User: How does a nanobody grip an exposed stretch of beta strands, where nonpolar and aromatic side chains lie among charged ones? It has to cover the greasy patches without stranding a charge away from water. My target is a HipA N-terminal subdomain 1 domain-containing protein from Gammaproteobacteria.

Target sequence: MYRKVNVFLHGIHAGNLIQKDDQYSFQYLPDYVGPEISLSLPVRSEPFISEGMLHPYFSSLAPEGWLRRIYSNQQKIDEKDSLGILIENGDNLLGAIQIKGALDV

Starting nanobody: ELQLVESGGGLVQAGGSLTVSCAASGDFFNIVTMGWSRQAPGKERELVAEIIFYEKTKYADTVKGRFTISRDNAKNTLYLQMNSLKPEDTAMYYCAAEKFEGTEIFEHWGQGTQVTVSG

The two are predicted to dock like this:
Amino acid sequence: MYRKVNVFLHGIHAGNLIQKDDQYSFQYLPDYVGPEISLSLPVRSEPFISEGMLHPYFSSLAPEGWLRRIYSNQQKIDEKDSLGILIENGDNLLGAIQIKGALDV
Amino acid sequence: ELQLVESGGGLVQAGGSLTVSCAASGDFFNIVTMGWSRQAPGKERELVAEIIFYEKTKYADTVKGRFTISRDNAKNTLYLQMNSLKPEDTAMYYCAAEKFEGTEIFEHWGQGTQVTVSG
């Protein structure tokens, strides 16, 4: 399973979040000039990689508990699929972060 | 654009060792996998080894324990160390990468390097 989304901070494309199967990668654009999106994701050229689950910062953007279950049921997305939930709710995230499909680049 | 150039192929005796290299240059953004495939005369191309997101390695069953894939980040070079070589390992070895270009995965391939195992 391959998925790619664009991550925007304050309306500026900061980087991409990519999935292959159970592997996840976030990477800032090579020419990105701007603040880090999180203290746990400082600006650097190397990707941030996680296995089995989405990086904790991005996971924290998705709803939890009973609200997560409601979204999962209404959008027909597995509750364990945090990236899928973020993709379907990418315009409604808290703060200055937006997550958009590659077509919104 | 991403460009891949293989080198290090040659003739080697059965039981011997050889390392092939792949020099990568250009645009490395959105890379998902890098790896090696091989094609023997009259056979289909087969995946030999790959690295996912520069970290997780996978191998074909036919080469597990004999071949090692690795990457030198400073040189942007991918390696395949081949030990205990057999005549059936004779093939053209291709370096390959998968990356996103827009919304789609695109495969990038090198020209190949010939490995011939005699004896």
């Amino acid at each position: 399973m391959y998925r790619k989304v664009n991550v925007f901070l304050h309306g500026i494309h900061a980087g991409n979040l990519i999935q292959k199967d159970d592997q996840y990668s976030f990477q800032y654009l090579p020419d990105y000039v701007g603040p880090e999106i999180s203290l746990s994701l400082p600006v650097r050229s190397e990707p941030f990689i996680s296995e089995g689950m989405l990086h904790p910062y991005f996971s924290s953007l998705a709803p939890e508990g009973w609200l997560r279950r409601i979204y999962s049921n209404q959008q027909k997305i597995d509750e364990k699929d945090s990236l899928g939930i973020l993709i379907e709710n990418g315009d409604n995230l808290l703060g200055a972060i937006q997550i958009k499909g590659a077509l919104d680049v | 654009e991403l460009q891949l150039v293989e080198s290090g192929g040659g003739l080697v005796q059965a039981g011997g060792s050889l390392t092939v290299s792949c020099a990568a240059s250009g645009d490395f953004f959105n890379i998902v996998t890098m790896g090696w495939s091989r094609q023997a005369p009259g056979k289909e191309r087969e995946l030999v080894a790959e690295i996912i997101f520069y970290e997780k390695t996978k191998y074909a069953d036919t080469v597990k324990g004999r071949f090692t894939i690795s990457r030198d980040n400073a040189k942007n070079t991918l390696y395949l160390q081949m030990n205990s070589l057999k005549p059936e390992d004779t093939a053209m070895y291709y370096c390959a990468a998968e990356k996103f270009e827009g919304t789609e995965i695109f495969e990038h391939w090198g020209q190949g390097t010939q490995v011939t195992v005699s004896g």

Reply: The starting model uses all three binding loops. CDR1 lies over target N16 and I18, CDR2 covers the strands around target K20 and Q23, and CDR3 meets target Y2 and K4. Numbering is sequential along each chain, not by an antibody scheme. All structures and binding effects here are predictions, so experiments might disagree. Each mutant is made from and compared with the baseline, the best design so far.

User: What does E98→D/I105→E do in CDR3?

Reply: Binder E98 hydrogen-bonds to target Y2 and forms a salt bridge with target K20, while I105 rests against that same tyrosine. The mutant ranks far lower, with no reliable bound model. A shorter acid may miss its partners, and a charge may suit the ring poorly, but the effects are not separated.

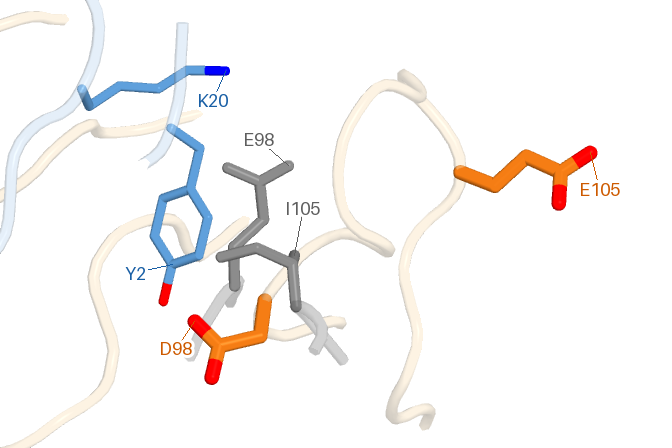
E98→D/I105→E beside target Y2 and K20, with old side chains gray, new ones orange and target residues blue. Each close-up shows one of several predicted models, with close polar atoms joined by dashes; a bond that most other predictions lack is treated as absent in the text.

User: And N30→L/F100→W?

Reply: In CDR1, N30 hydrogen-bonds to target N16 and touches I18; in CDR3, F100 lies against target Y2, R3, K4 and I18. This pair is predicted to improve binding greatly and becomes the baseline. L30 contacts target N16 and I18 and makes a backbone hydrogen bond to Q27, while W100 keeps the phenylalanine's partners. Elsewhere, binder K56 gains a salt bridge to target D22, and binder F29 leaves target N16. Better nonpolar coverage around target I18 is a plausible cause, though neither substitution can be credited alone.

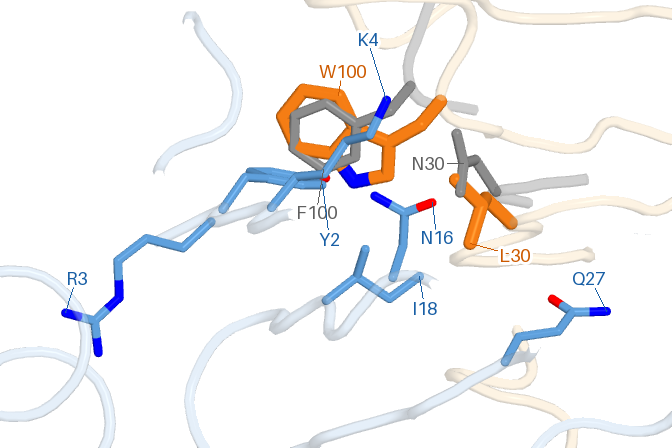
N30→L/F100→W with target Y2, R3, K4, N16, I18 and Q27.

User: What about I105→E by itself?

Reply: Binder I105 leans on target Y2. Glutamate here is predicted to be strongly deleterious, and the complex cannot be modelled with confidence. Placing a carboxylate against an aromatic ring probably costs hydration and returns little. This substitution could have been enough to account for the first mutant's result.

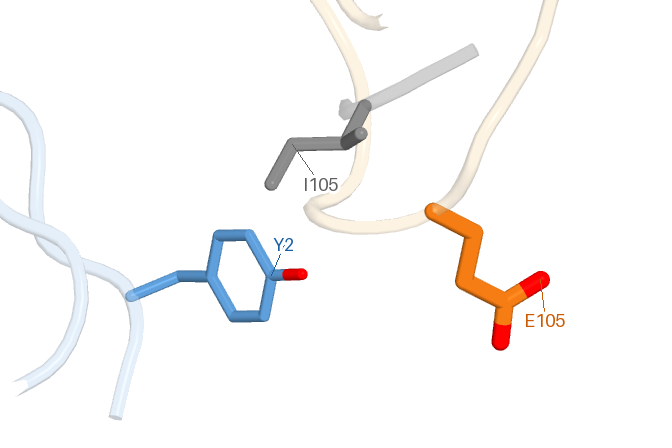
I105→E overlaid on the earlier pose, beside target Y2.

User: How does F53→G/I105→E fare?

Reply: F53 in CDR2 nestles among target I18, Q19, K20, Q23, Y24, S25 and I49, and I105 meets target Y2. The combination ranks far lower, and its placement is uncertain. Glycine presumably leaves a gap where the ring sat, but I105→E already causes a large drop alone, so this says little about position 53.

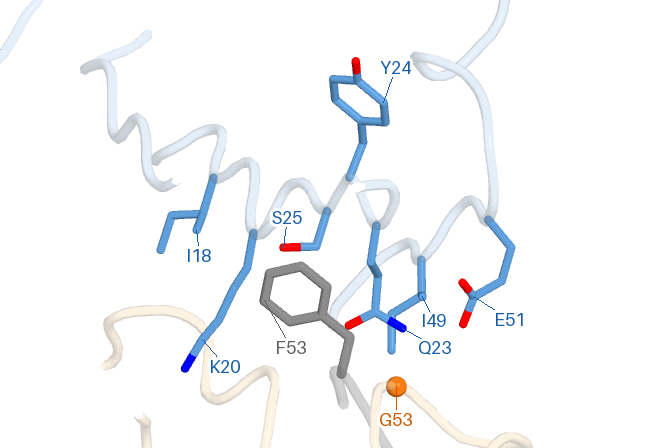
F53→G among target I18, K20, Q23, Y24, S25 and I49.

User: Suppose L30→N is the only substitution.

Reply: Binder L30 covers target N16 and I18, with its backbone bonded to Q27. Restoring asparagine is predicted to impair binding severely. N30 regains its hydrogen bond to target N16 and still touches I18, but the backbone bond is gone. This isolates leucine's value: its nonpolar surface and the backbone placement it allows appear to outweigh an exposed side-chain hydrogen bond, for which water competes.

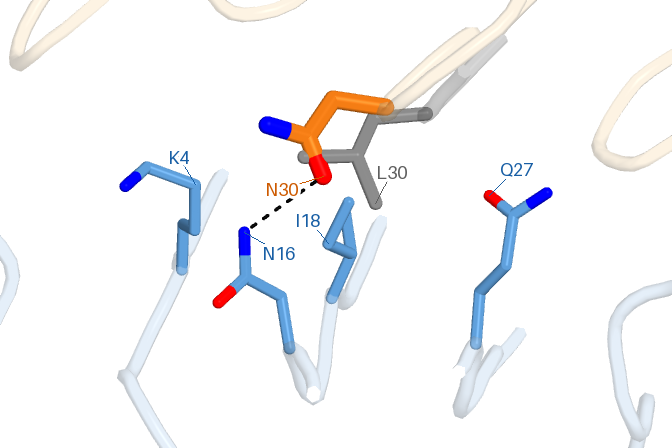
L30→N near target K4, N16, I18 and Q27.

User: And the pair L30→N/E98→D?

Reply: L30 sits on target N16 and I18, while E98 links target Y2 and K20. This mutant ranks much lower and has no dependable docked arrangement. Aspartate is one carbon shorter and may not span both partners, but losing the leucine could explain the result by itself.

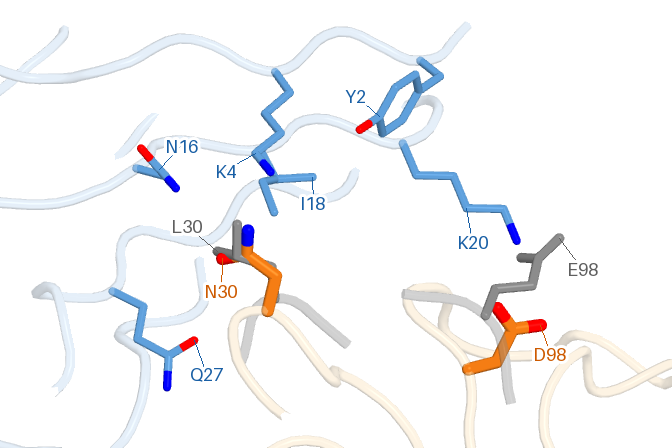
L30→N/E98→D with target Y2, N16, I18, K20 and Q27.

User: What happens with I31→W/F53→L?

Reply: I31 in CDR1 only grazes target I18, whereas F53 fills the patch between target I18, Q23 and I49. Together the substitutions are predicted to be highly deleterious, leaving no trustworthy contacts to read. Tryptophan might crowd CDR1, or leucine might cover less than the flat ring does.

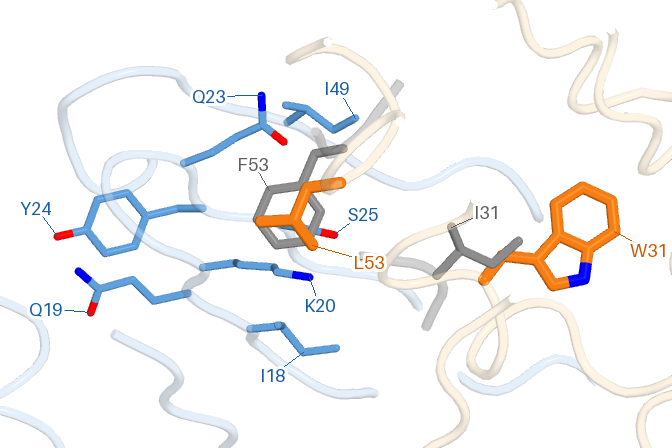
I31→W/F53→L near target I18, K20, Q23, S25 and I49.

User: How about F53→I/Y54→R, side by side in CDR2?

Reply: F53 lies across the strand carrying target Q23 to S25, and Y54 touches target P47. The prediction is that binding is greatly impaired, with no clear bound geometry. Both aromatic rings disappear at once, so the cause could be lost strand coverage, lost tyrosine packing against proline, or the added charge.

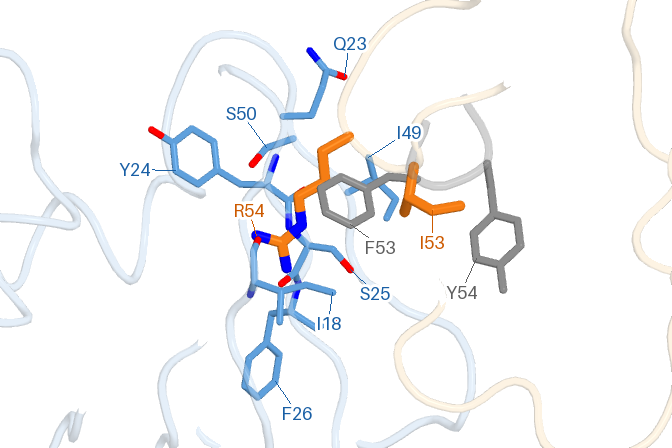
F53→I/Y54→R overlaid on the earlier pose, with target I18, Q23, S25 and I49.

User: In CDR1, what does F28→N/V32→F do?

Reply: F28 has no consistent target partner, while V32 sits against target Y2 and K20. The pair ranks far lower, and its interface is unresolved. Phenylalanine may be too large for the valine's space, although F28 could also matter by supporting its own loop.

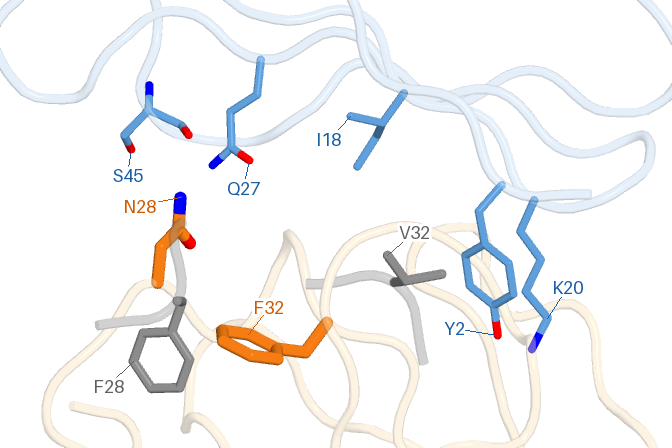
F28→N/V32→F overlaid on the earlier pose, near target Y2, I18, K20 and Q27.

User: And I52→Y/E55→L?

Reply: Both are in CDR2, where I52 touches target K20 and Q23 and E55 touches target I49. A strongly deleterious effect is predicted, without a credible complex. Leucine seems a reasonable neighbour for an isoleucine, which makes crowding by tyrosine a tempting explanation, but neither substitution is tested alone.

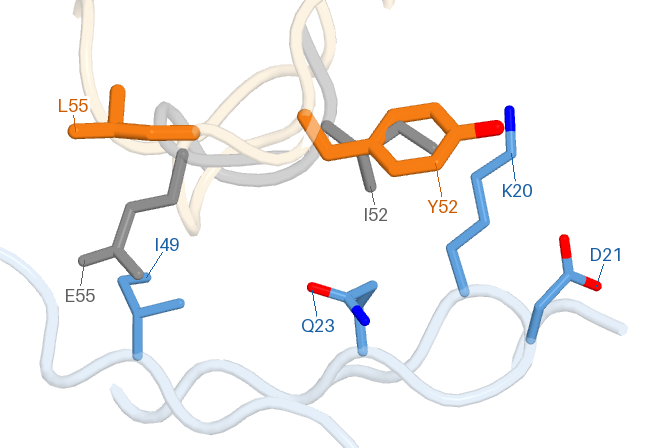
I52→Y/E55→L overlaid on the earlier pose, with target K20, D21, Q23 and I49.

User: What about K56→R?

Reply: K56 in CDR2 forms salt bridges with target D22 and E51 and rests on Q23. Arginine is predicted to be neutral, so the baseline keeps lysine. R56 holds the same partners and adds a hydrogen bond to target Q23. Either positive side chain seems to suit this acidic spot, and the extra bond brings no evident gain.

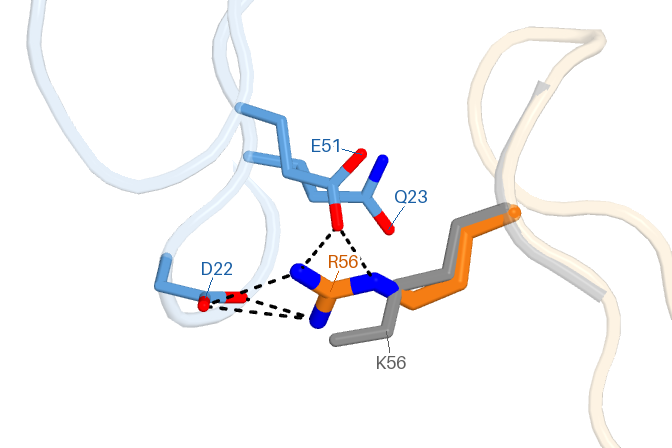
K56→R beside target D22, Q23 and E51.

User: How does F53→R/E98→Y compare?

Reply: F53 covers the patch around target I18 and I49, and E98 pairs with target K20 while bonding to Y2. The mutant ranks far lower, and no placement is convincing. It puts a charge on a partly nonpolar surface and removes an acid from beside a lysine; either could be costly.

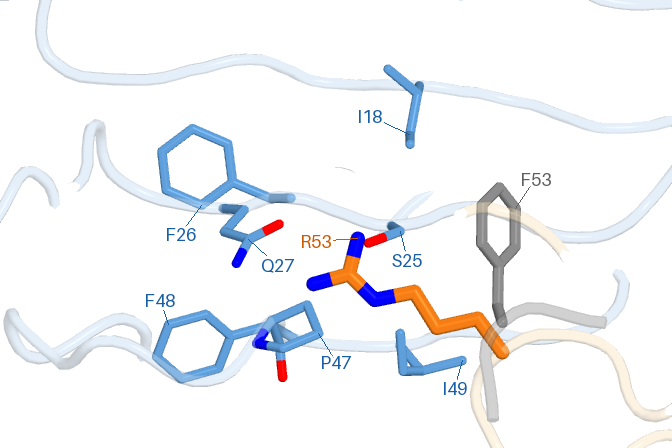
F53→R overlaid on the earlier pose, among target I18, S25, Q27, P47 and I49.

User: And L30→N/V32→A?

Reply: L30 contacts target N16 and I18, and V32 contacts target Y2 and K20. These substitutions are predicted to impair binding sharply, leaving the binding mode uncertain. Alanine may open a small cavity, but its share cannot be distinguished from the cost of L30→N.

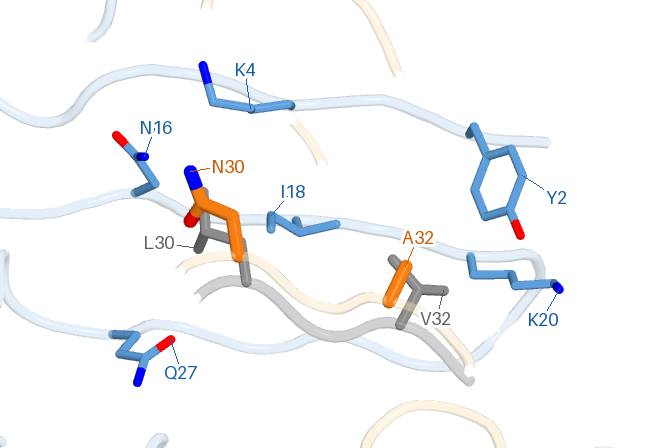
L30→N/V32→A with target Y2, N16, I18, K20 and Q27.

User: What follows from F28→L/W100→F?

Reply: F28 makes no lasting contact with the target, while W100 spans target Y2, R3, K4 and I18. This mutant ranks lower. L28 also stays clear of the target, and F100 retains only target K4 and I18. The larger ring probably reaches further across the strands, though an indirect effect from position 28 remains possible.

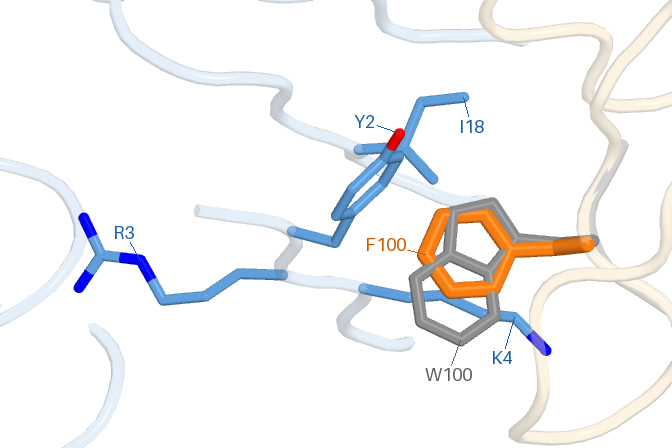
W100→F against target Y2, R3, K4 and I18.

User: How about F53→Y/G102→D?

Reply: F53 sits closely among target I18, Q23, S25 and their neighbours, and G102 in CDR3 makes a backbone hydrogen bond to target K4. The pair is predicted to be very deleterious, and its contacts cannot be assigned reliably. The added hydroxyl may lack room, or the CDR3 turn may need backbone angles that glycine adopts most easily.

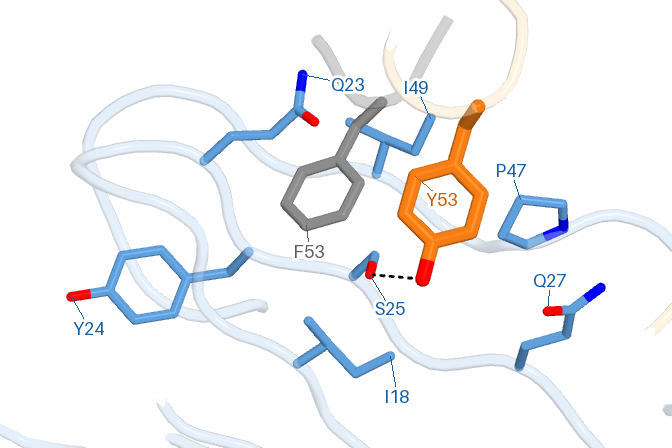
F53→Y among target I18, Q23, Y24, S25 and I49.

User: What does I31→T/E50→W do?

Reply: I31 just brushes target I18, and E50 in CDR2 has only marginal contact with target K20. The result ranks much lower, with no well-defined complex. Such light contacts do not explain the drop; tryptophan's bulk or a change in loop support might.

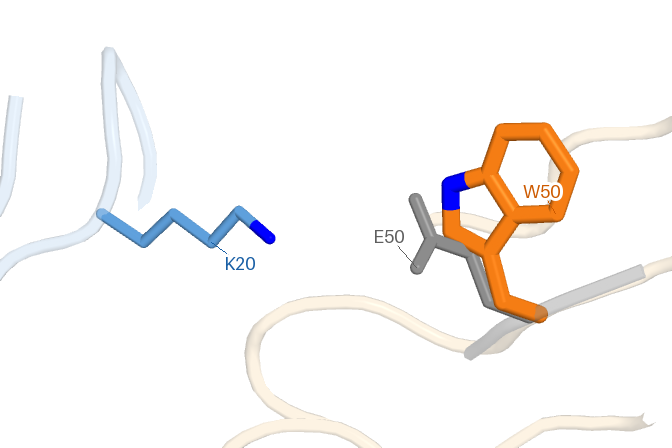
E50→W overlaid on the earlier pose, beside target K20.

User: And I105→L?

Reply: Binder I105 rests against target Y2. Leucine is predicted to be beneficial and joins the baseline. L105 still meets that tyrosine, while binder W100 leaves it and gains target L103 and V105. Binder K58 forms a salt bridge with target D21, as the bridges from K56 to target D22 and from E98 to target K20 disappear. Moving the side-chain branch may let CDR3 settle differently, but which contact change helps is unclear.

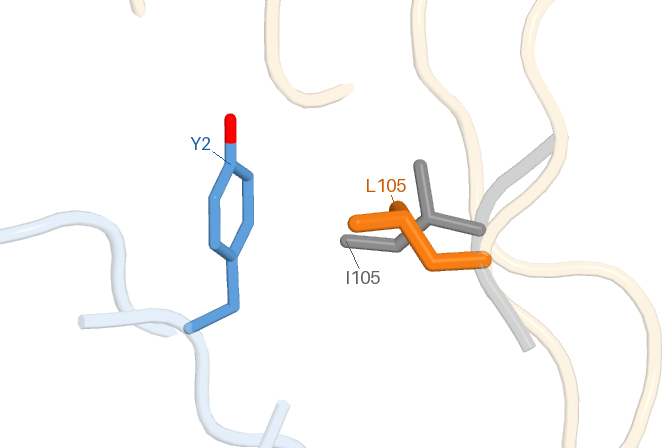
I105→L beside target Y2.

User: What about L105→W?

Reply: Binder L105 lies against target Y2. With tryptophan there, the mutant ranks far lower. W105 still touches the tyrosine, W100 hydrogen-bonds to it, V32 reaches target I18 and E98 regains its bridge to target K20. However, L30 loses its backbone bond to target Q27, and F53 loses target Q19 and K20. The bulky ring seems to shift the binder at the expense of the other loops.

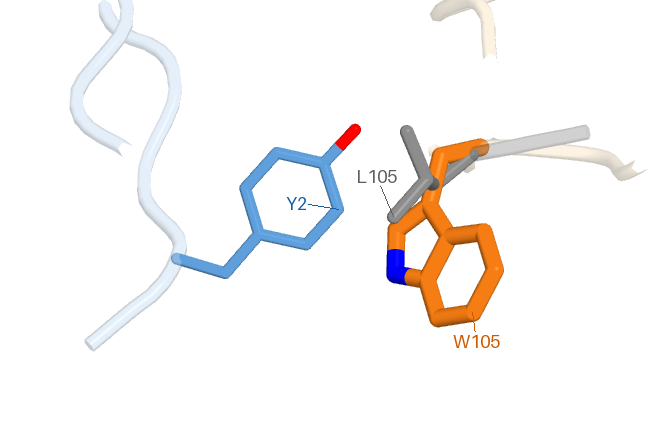
L105→W beside target Y2.

User: Which design is best overall?

Reply: The one carrying N30→L/F100→W/I105→L, which ranks far higher than the start and has a confidently predicted interface.

Final nanobody: ELQLVESGGGLVQAGGSLTVSCAASGDFFLIVTMGWSRQAPGKERELVAEIIFYEKTKYADTVKGRFTISRDNAKNTLYLQMNSLKPEDTAMYYCAAEKWEGTELFEHWGQGTQVTVSG

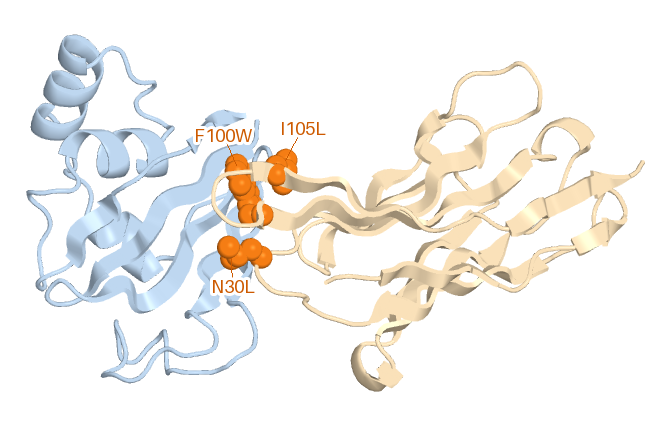
The final complex, with the target pale blue, the binder pale orange and side chains that differ from the start as orange spheres.

User: So what does this target want from a binder?

Reply: The predictions favor nonpolar side chains sized to their sites. The clearest evidence is for leucine at binder position 30, over target N16 and I18, and leucine at 105, against target Y2. Tryptophan at 100, covering target K4, I18, L103 and V105, and phenylalanine at 53, across target I18, Q23 to S25 and I49, also appear preferred, though that rests on paired substitutions.

Around these, the favored model keeps compact V32 and I52 beside target K20, E98 hydrogen-bonded to target Y2, G102 bonded through its backbone to target K4, and K58 paired with target D21. Lysine and arginine do about equally well at binder position 56.

The predictions argue against asparagine at 30 and against an acid or a bulky ring at 105. More tentatively, they discourage replacing binder F53, E98 or G102, or putting large aromatics at 31, 32, 50 or 52.